The target, a pectinesterase inhibitor domain-containing protein from Brassicaceae: MKGLASISLDATTKKFNVTLTYYISVLKNVRGRVDFERYGTCIEEYGAAVDRFLPAVKADLKAKKYPEAMSEMKDVVAKPGYCEDQFAGESPVTARNKAVHDIADMTADIIKTL

The starting nanobody: DVQLQESGGGSVQAGGSLTLSCTASGLTFGTYSLGWYRQAPGKERELIATIFYGGRPVYKDSVQGRFIITRDNTGDNTKSTVTLQMNRLKPEDTAVYYCNTFDFATARMTWGQGTRVTVSS

A model of the two together, with the target as the first chain:
Amino acid sequence: MKGLASISLDATTKKFNVTLTYYISVLKNVRGRVDFERYGTCIEEYGAAVDRFLPAVKADLKAKKYPEAMSEMKDVVAKPGYCEDQFAGESPVTARNKAVHDIADMTADIIKTL
Amino acid sequence: DVQLQESGGGSVQAGGSLTLSCTASGLTFGTYSLGWYRQAPGKERELIATIFYGGRPVYKDSVQGRFIITRDNTGDNTKSTVTLQMNRLKPEDTAVYYCNTFDFATARMTWGQGTRVTVSS
Repeated sequence: MKGLASISLDATTKKFNVTLTYYISVLKNVRGRVDFERYGTCIEEYGAAVDRFLPAVKADLKAKKYPEAMSEMKDVVAKPGYCEDQFAGESPVTARNKAVHDIADMTADIIKTL
Repeated sequence: DVQLQESGGGSVQAGGSLTLSCTASGLTFGTYSLGWYRQAPGKERELIATIFYGGRPVYKDSVQGRFIITRDNTGDNTKSTVTLQMNRLKPEDTAVYYCNTFDFATARMTWGQGTRVTVSS
């Protein structure tokens, strides 16, 4: 289980990074303020996960601080939804956000068993 | 209220470099992006570069590799300085450059008063 949590966390981190790279590539070519705000929000939320929360989960799992790891992981699970909500029902990235949410949610379920 | 103070503009020959600076003060706790826009005569204001709270930069393609945006926060987190190092400047970079903040908690944008950059051929 501890090995499974680490493997799942690494996969979640990779998926966050790939998706973040995509949102950055889109932002470079946006033409309006509305799309800048939408993709900018996505970059901030996914970036926070990649830069702060996912590393914190990894460190806390290694230290066997499971309640702390779970708290941080719940924050990670929420990030794709914050991105999705910015589009107010007009999201062209729903499938991307769902895929990331689902792998993050799976990692949280694994951490819960610890 | 957020206050923005730009500096560093001026005139330079093509191929030269300039550094723009902007100090944002009056920030509340929260996540902010900081950025630079420009407006050339007769043209619309356009995004040049932005740097997100986590430090990730994004650039307009035409300045990628020539411009470098960096961000430095004070220890009290109510003040930030954003810097735009502009290298290998071209006459088409001539514009008024505006510092900008976006507050993700309130969805508010704040704009500086602008600093003029002139690149002569």

The site is a mostly helical surface of the target, where hydrophobic Leu20, Ile24, Leu27, Phe36 and Ile43 lie among charged residues such as Arg33, Glu37, Glu44 and Asp51. The nanobody meets it mainly with its CDR2 and CDR3 loops. Residues are numbered sequentially along each chain, without an antibody numbering scheme. All structures and binding changes here come from computer predictions, not lab measurements.

What does Y32H+S33N do in CDR1? The binder's Tyr32 only grazes the target's Glu44, and Ser33 has no steady contact. The pair is predicted to be damaging. The variant cannot be placed on the target with confidence, so contacts offer no explanation, and the starting design remains the running best.

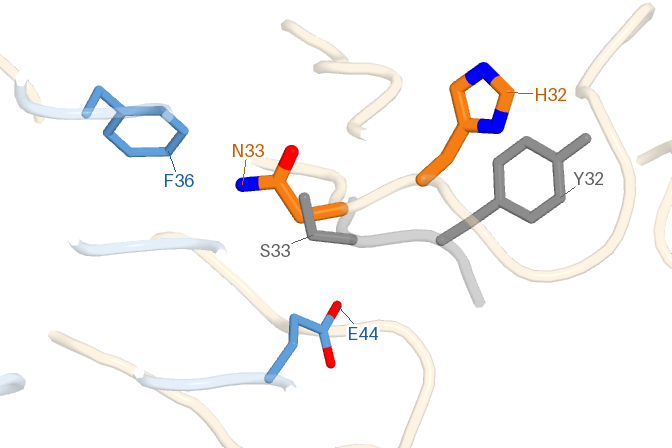
Y32H+S33N near the target's Phe36 and Glu44, with old side chains in gray, new ones in orange and target residues in blue. Each close-up shows one of several predicted models, with close polar atoms joined by dashes; a bond that most other predictions lack is treated as absent in the text.

How about Y53S in CDR2? Tyr53 hydrogen bonds to the target's Glu44 through its backbone. This mutation is predicted to be highly advantageous, and the variant becomes the running best. Ser53 keeps the backbone bond and adds one from its side chain. A short hydroxyl probably sits at the right distance for the carboxylate, which tyrosine's long ring would overshoot.

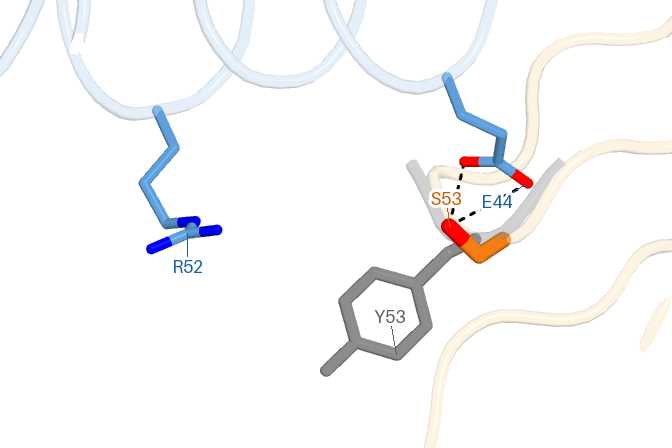
Y53S with the target's Glu44 and Arg52.

What happens with T31S+A107K? Thr31 in CDR1 rests against the target's Glu44, while Ala107 in CDR3 makes a backbone hydrogen bond to the target's Arg33. The prediction is advantageous, and both mutations carry forward. Lys107 retains that bond, lies along Glu37 and hydrogen bonds to Gln86. Ser31 only brushes Glu44, and the binder's Val58 loses touch with Lys28. Lysine's reach is a plausible source of the gain, though neither mutation is tested alone.

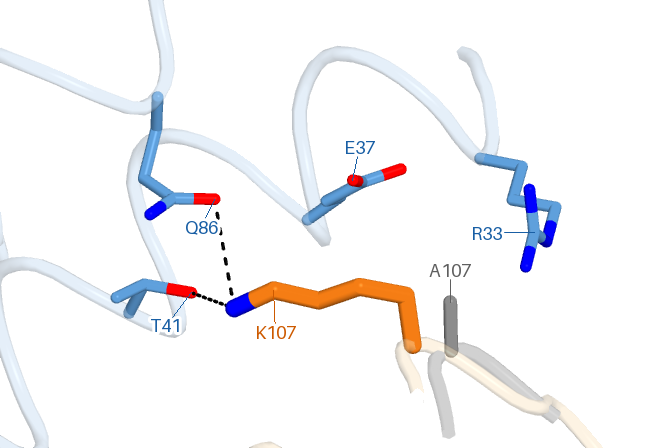
A107K with the target's Arg33, Glu37, Thr41 and Gln86.

Next, what of G55N+M109E? Gly55 in CDR2 has no steady partner, and Met109 in CDR3 packs against the target's Arg33 and Phe36. This variant is predicted to be advantageous and takes over as the running best. Glu109 trades that packing for a salt bridge with the arginine, while Asn55 still makes no lasting contact. Elsewhere, the binder's Ser31 settles against Glu44, Phe52 reaches Phe36, and Val58 shifts from Ile24 to Lys28. The charge pair may be what helps, but Asn55 could contribute through loop shape.

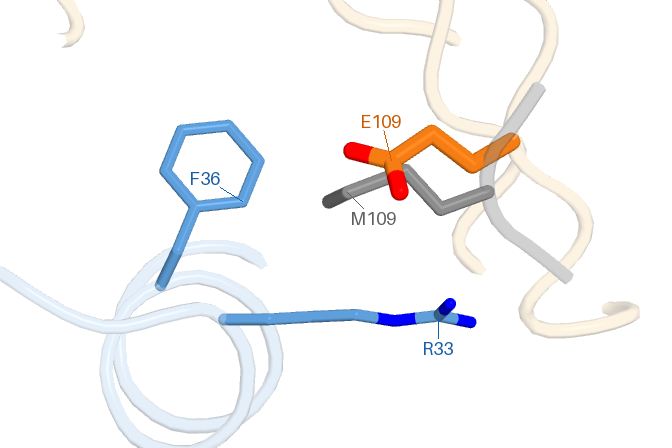
M109E with the target's Arg33 and Phe36.

How does S33G+G54F fare? The binder's Ser33 now skims the target's Phe36, and Gly54 in CDR2 skims Asp51. The combination is predicted to be severely damaging. Phe54 packs against the target's Ala48, Asp51 and Arg52, Val58 regains Ile24, and Gly33 has no steady contact. However, the binder's Phe52 leaves Phe36, Phe102 leaves Arg33, and Asp61 loses a salt bridge to Lys28. The new ring may nudge the binder out of position, or moving a glycine from one loop to another may unsettle both.

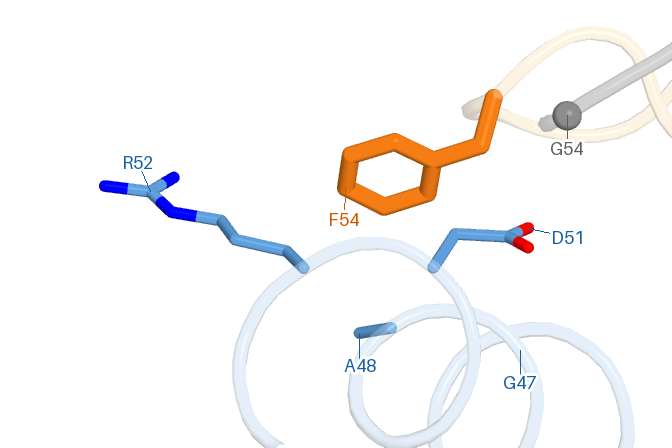
G54F with the target's Gly47, Ala48, Asp51 and Arg52.

What follows from F52R+S53F? The binder's Phe52 lies across Leu27, Phe36, Gly40, Ile43 and Glu44, and Ser53 holds Glu44 by backbone and side chain. Replacing both is predicted to be very damaging, and no reliable binding arrangement emerges. The variant would put a charge on a largely hydrophobic patch and remove a useful hydroxyl, either of which could be responsible.

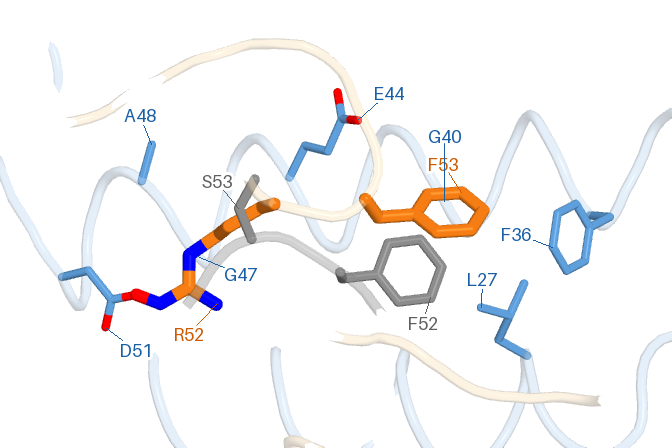
F52R+S53F with the target's Leu27, Phe36, Gly40, Glu44, Gly47, Ala48 and Asp51.

What does S33Y do by itself? The binder's Ser33 has just its faint contact with the target's Phe36. The prediction is strongly damaging. Tyr33 packs against Phe36 and hydrogen bonds to the target's Arg33, which also gains a bond from the binder's Tyr37. But the binder's Phe102 loses both Arg33 and Phe36, and Phe104 loses Phe36. The tyrosine seems to compete for space that CDR3 already uses well, so its new contacts come at the expense of better ones.

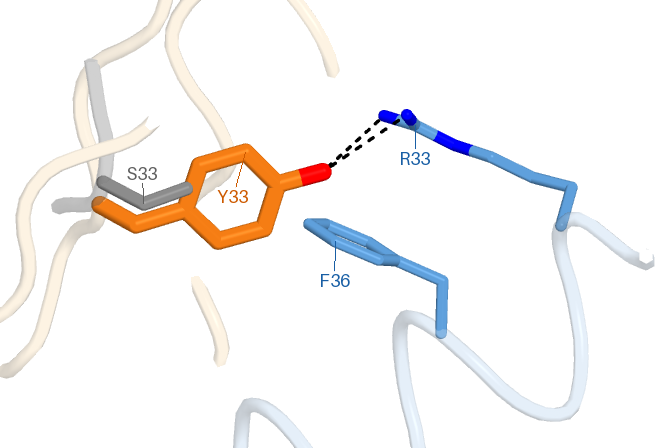
S33Y with the target's Arg33 and Phe36.

And F52H+Y59F? The binder's Phe52 covers the patch around Leu27 and Ile43, while Tyr59, also in CDR2, hardly reaches the target's Lys28. This pair is predicted to be highly damaging, leaving the binder's placement uncertain. Histidine keeps a ring but is smaller and more polar, which may suit the patch poorly. A role for the lost tyrosine hydroxyl cannot be excluded.

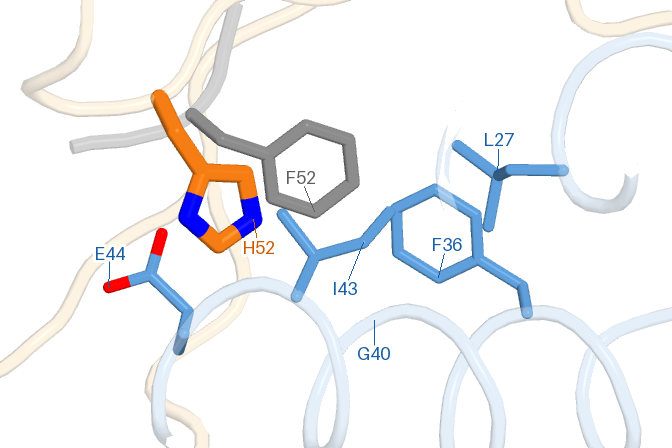
F52H, laid onto the earlier design's pose, with the target's Leu27, Phe36, Gly40, Ile43 and Glu44.

Does K107R change anything? In the running best, Lys107 bonds to the target's Arg33 through its backbone, lies along Glu37, and hydrogen bonds to Thr41 and Gln86. The swap is predicted to be tolerated, with essentially no change, so lysine stays. Arg107 keeps the hydrogen bonds and forms a salt bridge with Glu37, while the binder's Phe104 loses contact with that glutamate. Either long, positive side chain appears able to do this job.

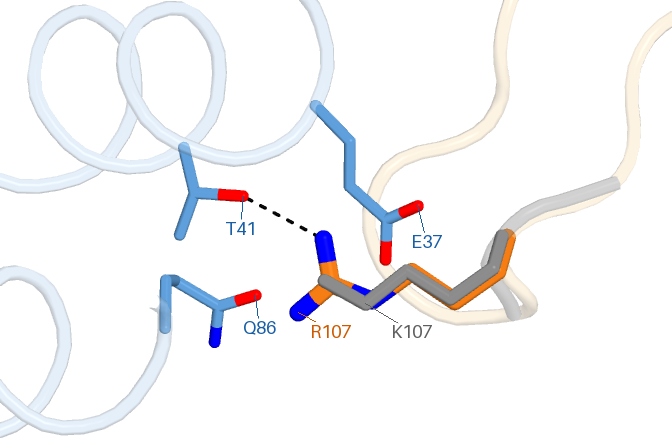
K107R with the target's Glu37, Thr41 and Gln86.

What about two lysines, S53K+E109K? The binder's Ser53 hydrogen bonds to Glu44, and Glu109 pairs with the target's Arg33. A very damaging effect is predicted. Lys53 keeps only the backbone bond. Lys109 finds a salt bridge with Glu37 but presses against the like-charged Arg33, and the binder's Phe102 and Phe104 both lose packing. Charge repulsion and the missing hydroxyl are both likely costs.

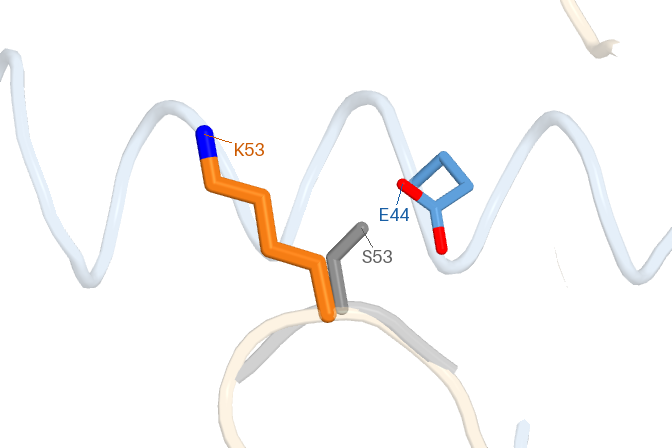
S53K with the target's Glu44.

How does the interface respond to F52W+Y59R? The binder's Phe52 spans the patch from Leu27 to Glu44, and Tyr59 grazes Lys28. The variant is predicted to be severely damaging. Trp52 touches the same residues, and Arg59 likewise only grazes Lys28. The binder's Lys60 gains a bond to the backbone of Leu27, but Asp61 loses its salt bridge with Lys28, and Lys107 lets go of Arg33 and Glu37. The larger ring may shift the binder, or the added positive charge may be unwelcome near Lys28.

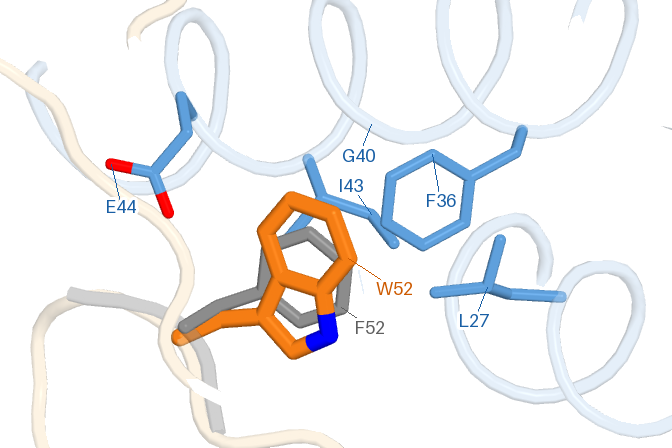
F52W with the target's Leu27, Phe36, Gly40, Ile43 and Glu44.

What comes of S31R+S53Y? In the running best, both binder serines hydrogen bond to the target's Glu44. This change is predicted to be strongly damaging. Arg31 only brushes Glu44 and Glu45, forming no salt bridge despite the opposite charges. Tyr53 is back to a backbone bond alone, and the binder's Phe104 slips off Phe36. Losing both serine hydroxyls probably weakens the hold on Glu44.

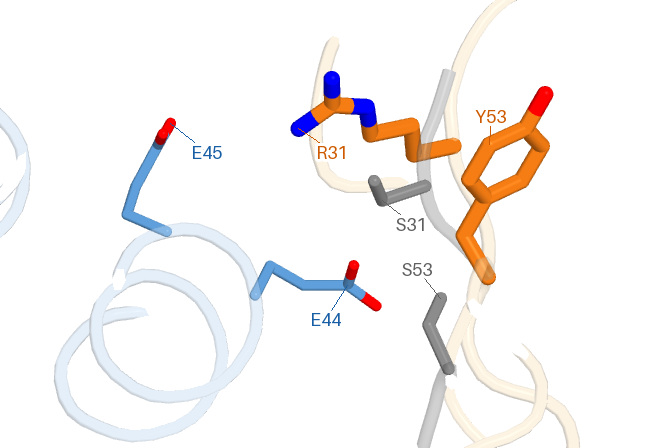
S31R+S53Y with the target's Glu44 and Glu45.

Where does S33R+R56W lead? The binder's Ser33 lightly touches Phe36, while Arg56 in CDR2 lies against Leu20 and Ile24 and forms a salt bridge with Asp51. The prediction is highly damaging. Trp56 extends the packing to Gly47, Val50 and Asp51, but replaces the salt bridge with a hydrogen bond. The binder's new Arg33 packs against Phe36 as Phe52 and Phe102 lose it, and Phe102 also leaves the target's Arg33. This resembles the crowding seen with S33Y, although the lost charge pair may matter too.

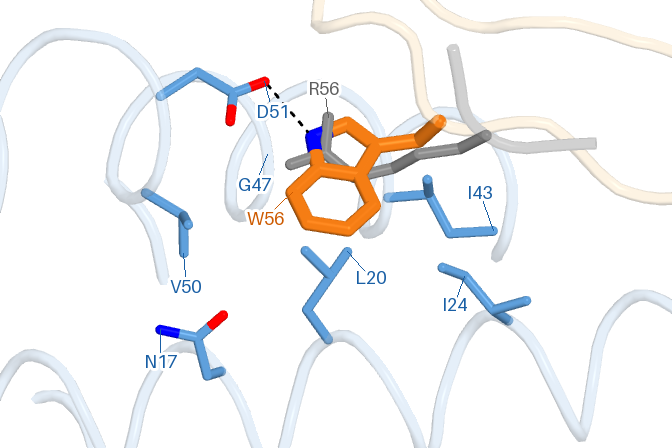
R56W with the target's Asn17, Leu20, Ile24, Ile43, Gly47, Val50 and Asp51.

What is the effect of Y32F+F104I? The binder's Tyr32 grazes Glu44, and Phe104 in CDR3 spreads over Phe36, Glu37, Gly40, Thr41 and Glu44. Together the mutations are predicted to be very damaging. Phe32 grazes Glu44 as before, but Ile104 reaches only Thr41 and Glu44, and the binder's Phe102 loses the target's Arg33. A branched side chain probably cannot cover the helix as a flat ring does, though the change at 32 may share the blame.

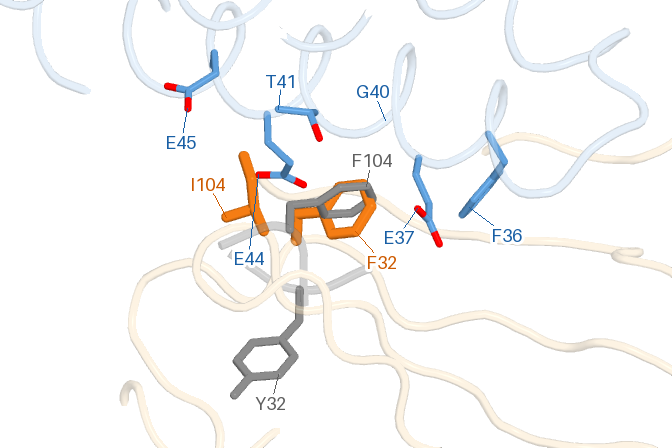
Y32F+F104I with the target's Phe36, Glu37, Gly40, Thr41, Glu44 and Glu45.

How does S31T+S53R compare? Both binder serines again start out hydrogen bonded to Glu44. This variant is predicted to be damaging, though less so than S31R+S53Y. Thr31 rests against Glu44 without bonding. Arg53 keeps the backbone bond, runs along Glu44, Gly47 and Ala48, and forms a salt bridge with Asp51. Those additions may only partly repay the loss of the serines' hydrogen bonds.

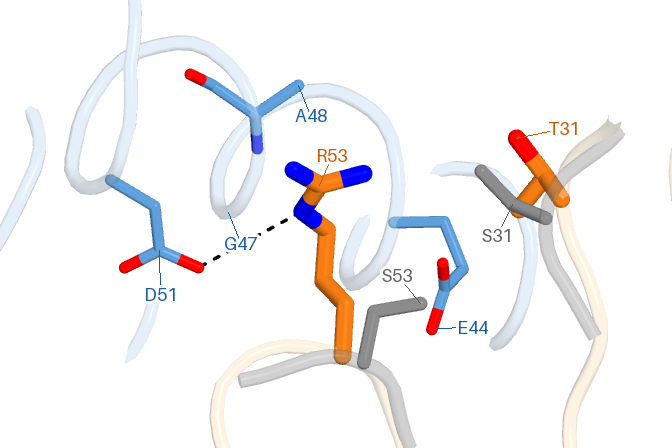
S31T+S53R with the target's Glu44, Gly47, Ala48 and Asp51.

What happens with S31N+F52K? The binder's Ser31 packs against and bonds to Glu44, and Phe52 covers the patch around Leu27, Phe36 and Ile43. The pair is predicted to be severely damaging, and no trustworthy complex results. As with arginine and histidine, a polar side chain at 52 is a likely culprit, but Asn31 may also contribute.

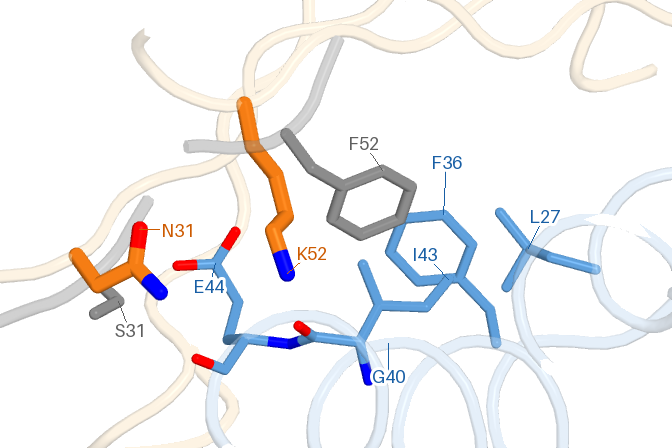
S31N+F52K, laid onto the earlier design's pose, with the target's Leu27, Phe36, Gly40, Ile43 and Glu44.

The best design overall carries T31S+Y53S+G55N+A107K+M109E. It has a confidently modelled interface and is predicted to bind far better than the starting nanobody.

Its sequence: DVQLQESGGGSVQAGGSLTLSCTASGLTFGSYSLGWYRQAPGKERELIATIFSGNRPVYKDSVQGRFIITRDNTGDNTKSTVTLQMNRLKPEDTAVYYCNTFDFATKRETWGQGTRVTVSS

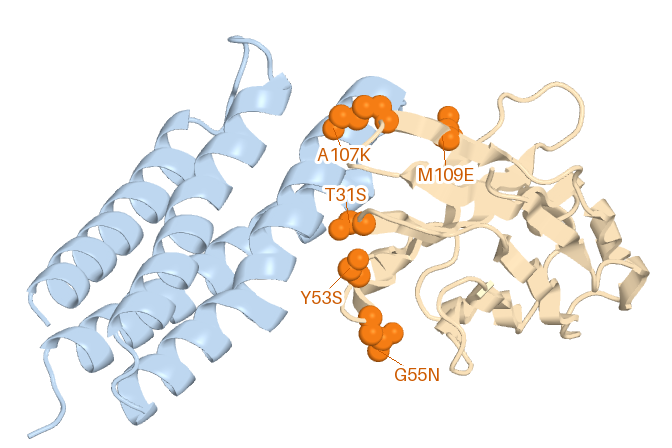
The final complex, with the target in pale blue, the binder in pale orange and side chains that differ from the start as orange spheres.

For this target, the predictions favor a core of binder phenylalanines: Phe52 on the patch around Leu27, Phe36 and Ile43, with Phe102 and Phe104 along the helix from Arg33 to Glu44. Around that core they favor small hydroxyls facing Glu44, with serine at binder position 53 the clearest gain and serine at 31 alongside it. The best design also has a long, positive side chain at 107 reaching Glu37, Thr41 and Gln86, glutamate at 109 facing the target's Arg33, and arginine at 56 facing Asp51. Its framework residues Lys60 and Asp61 hold the edge near the target's Lys28.

The predictions argue against bulk at binder position 33, where serine outdoes every alternative tried. Variants that replace Phe52 or Phe104, enlarge Gly54 or put a positive charge at 109 also fare poorly, though each carries a second mutation. Across these models, a new contact tends not to pay when it displaces the phenylalanines or costs the hydrogen bonds to Glu44.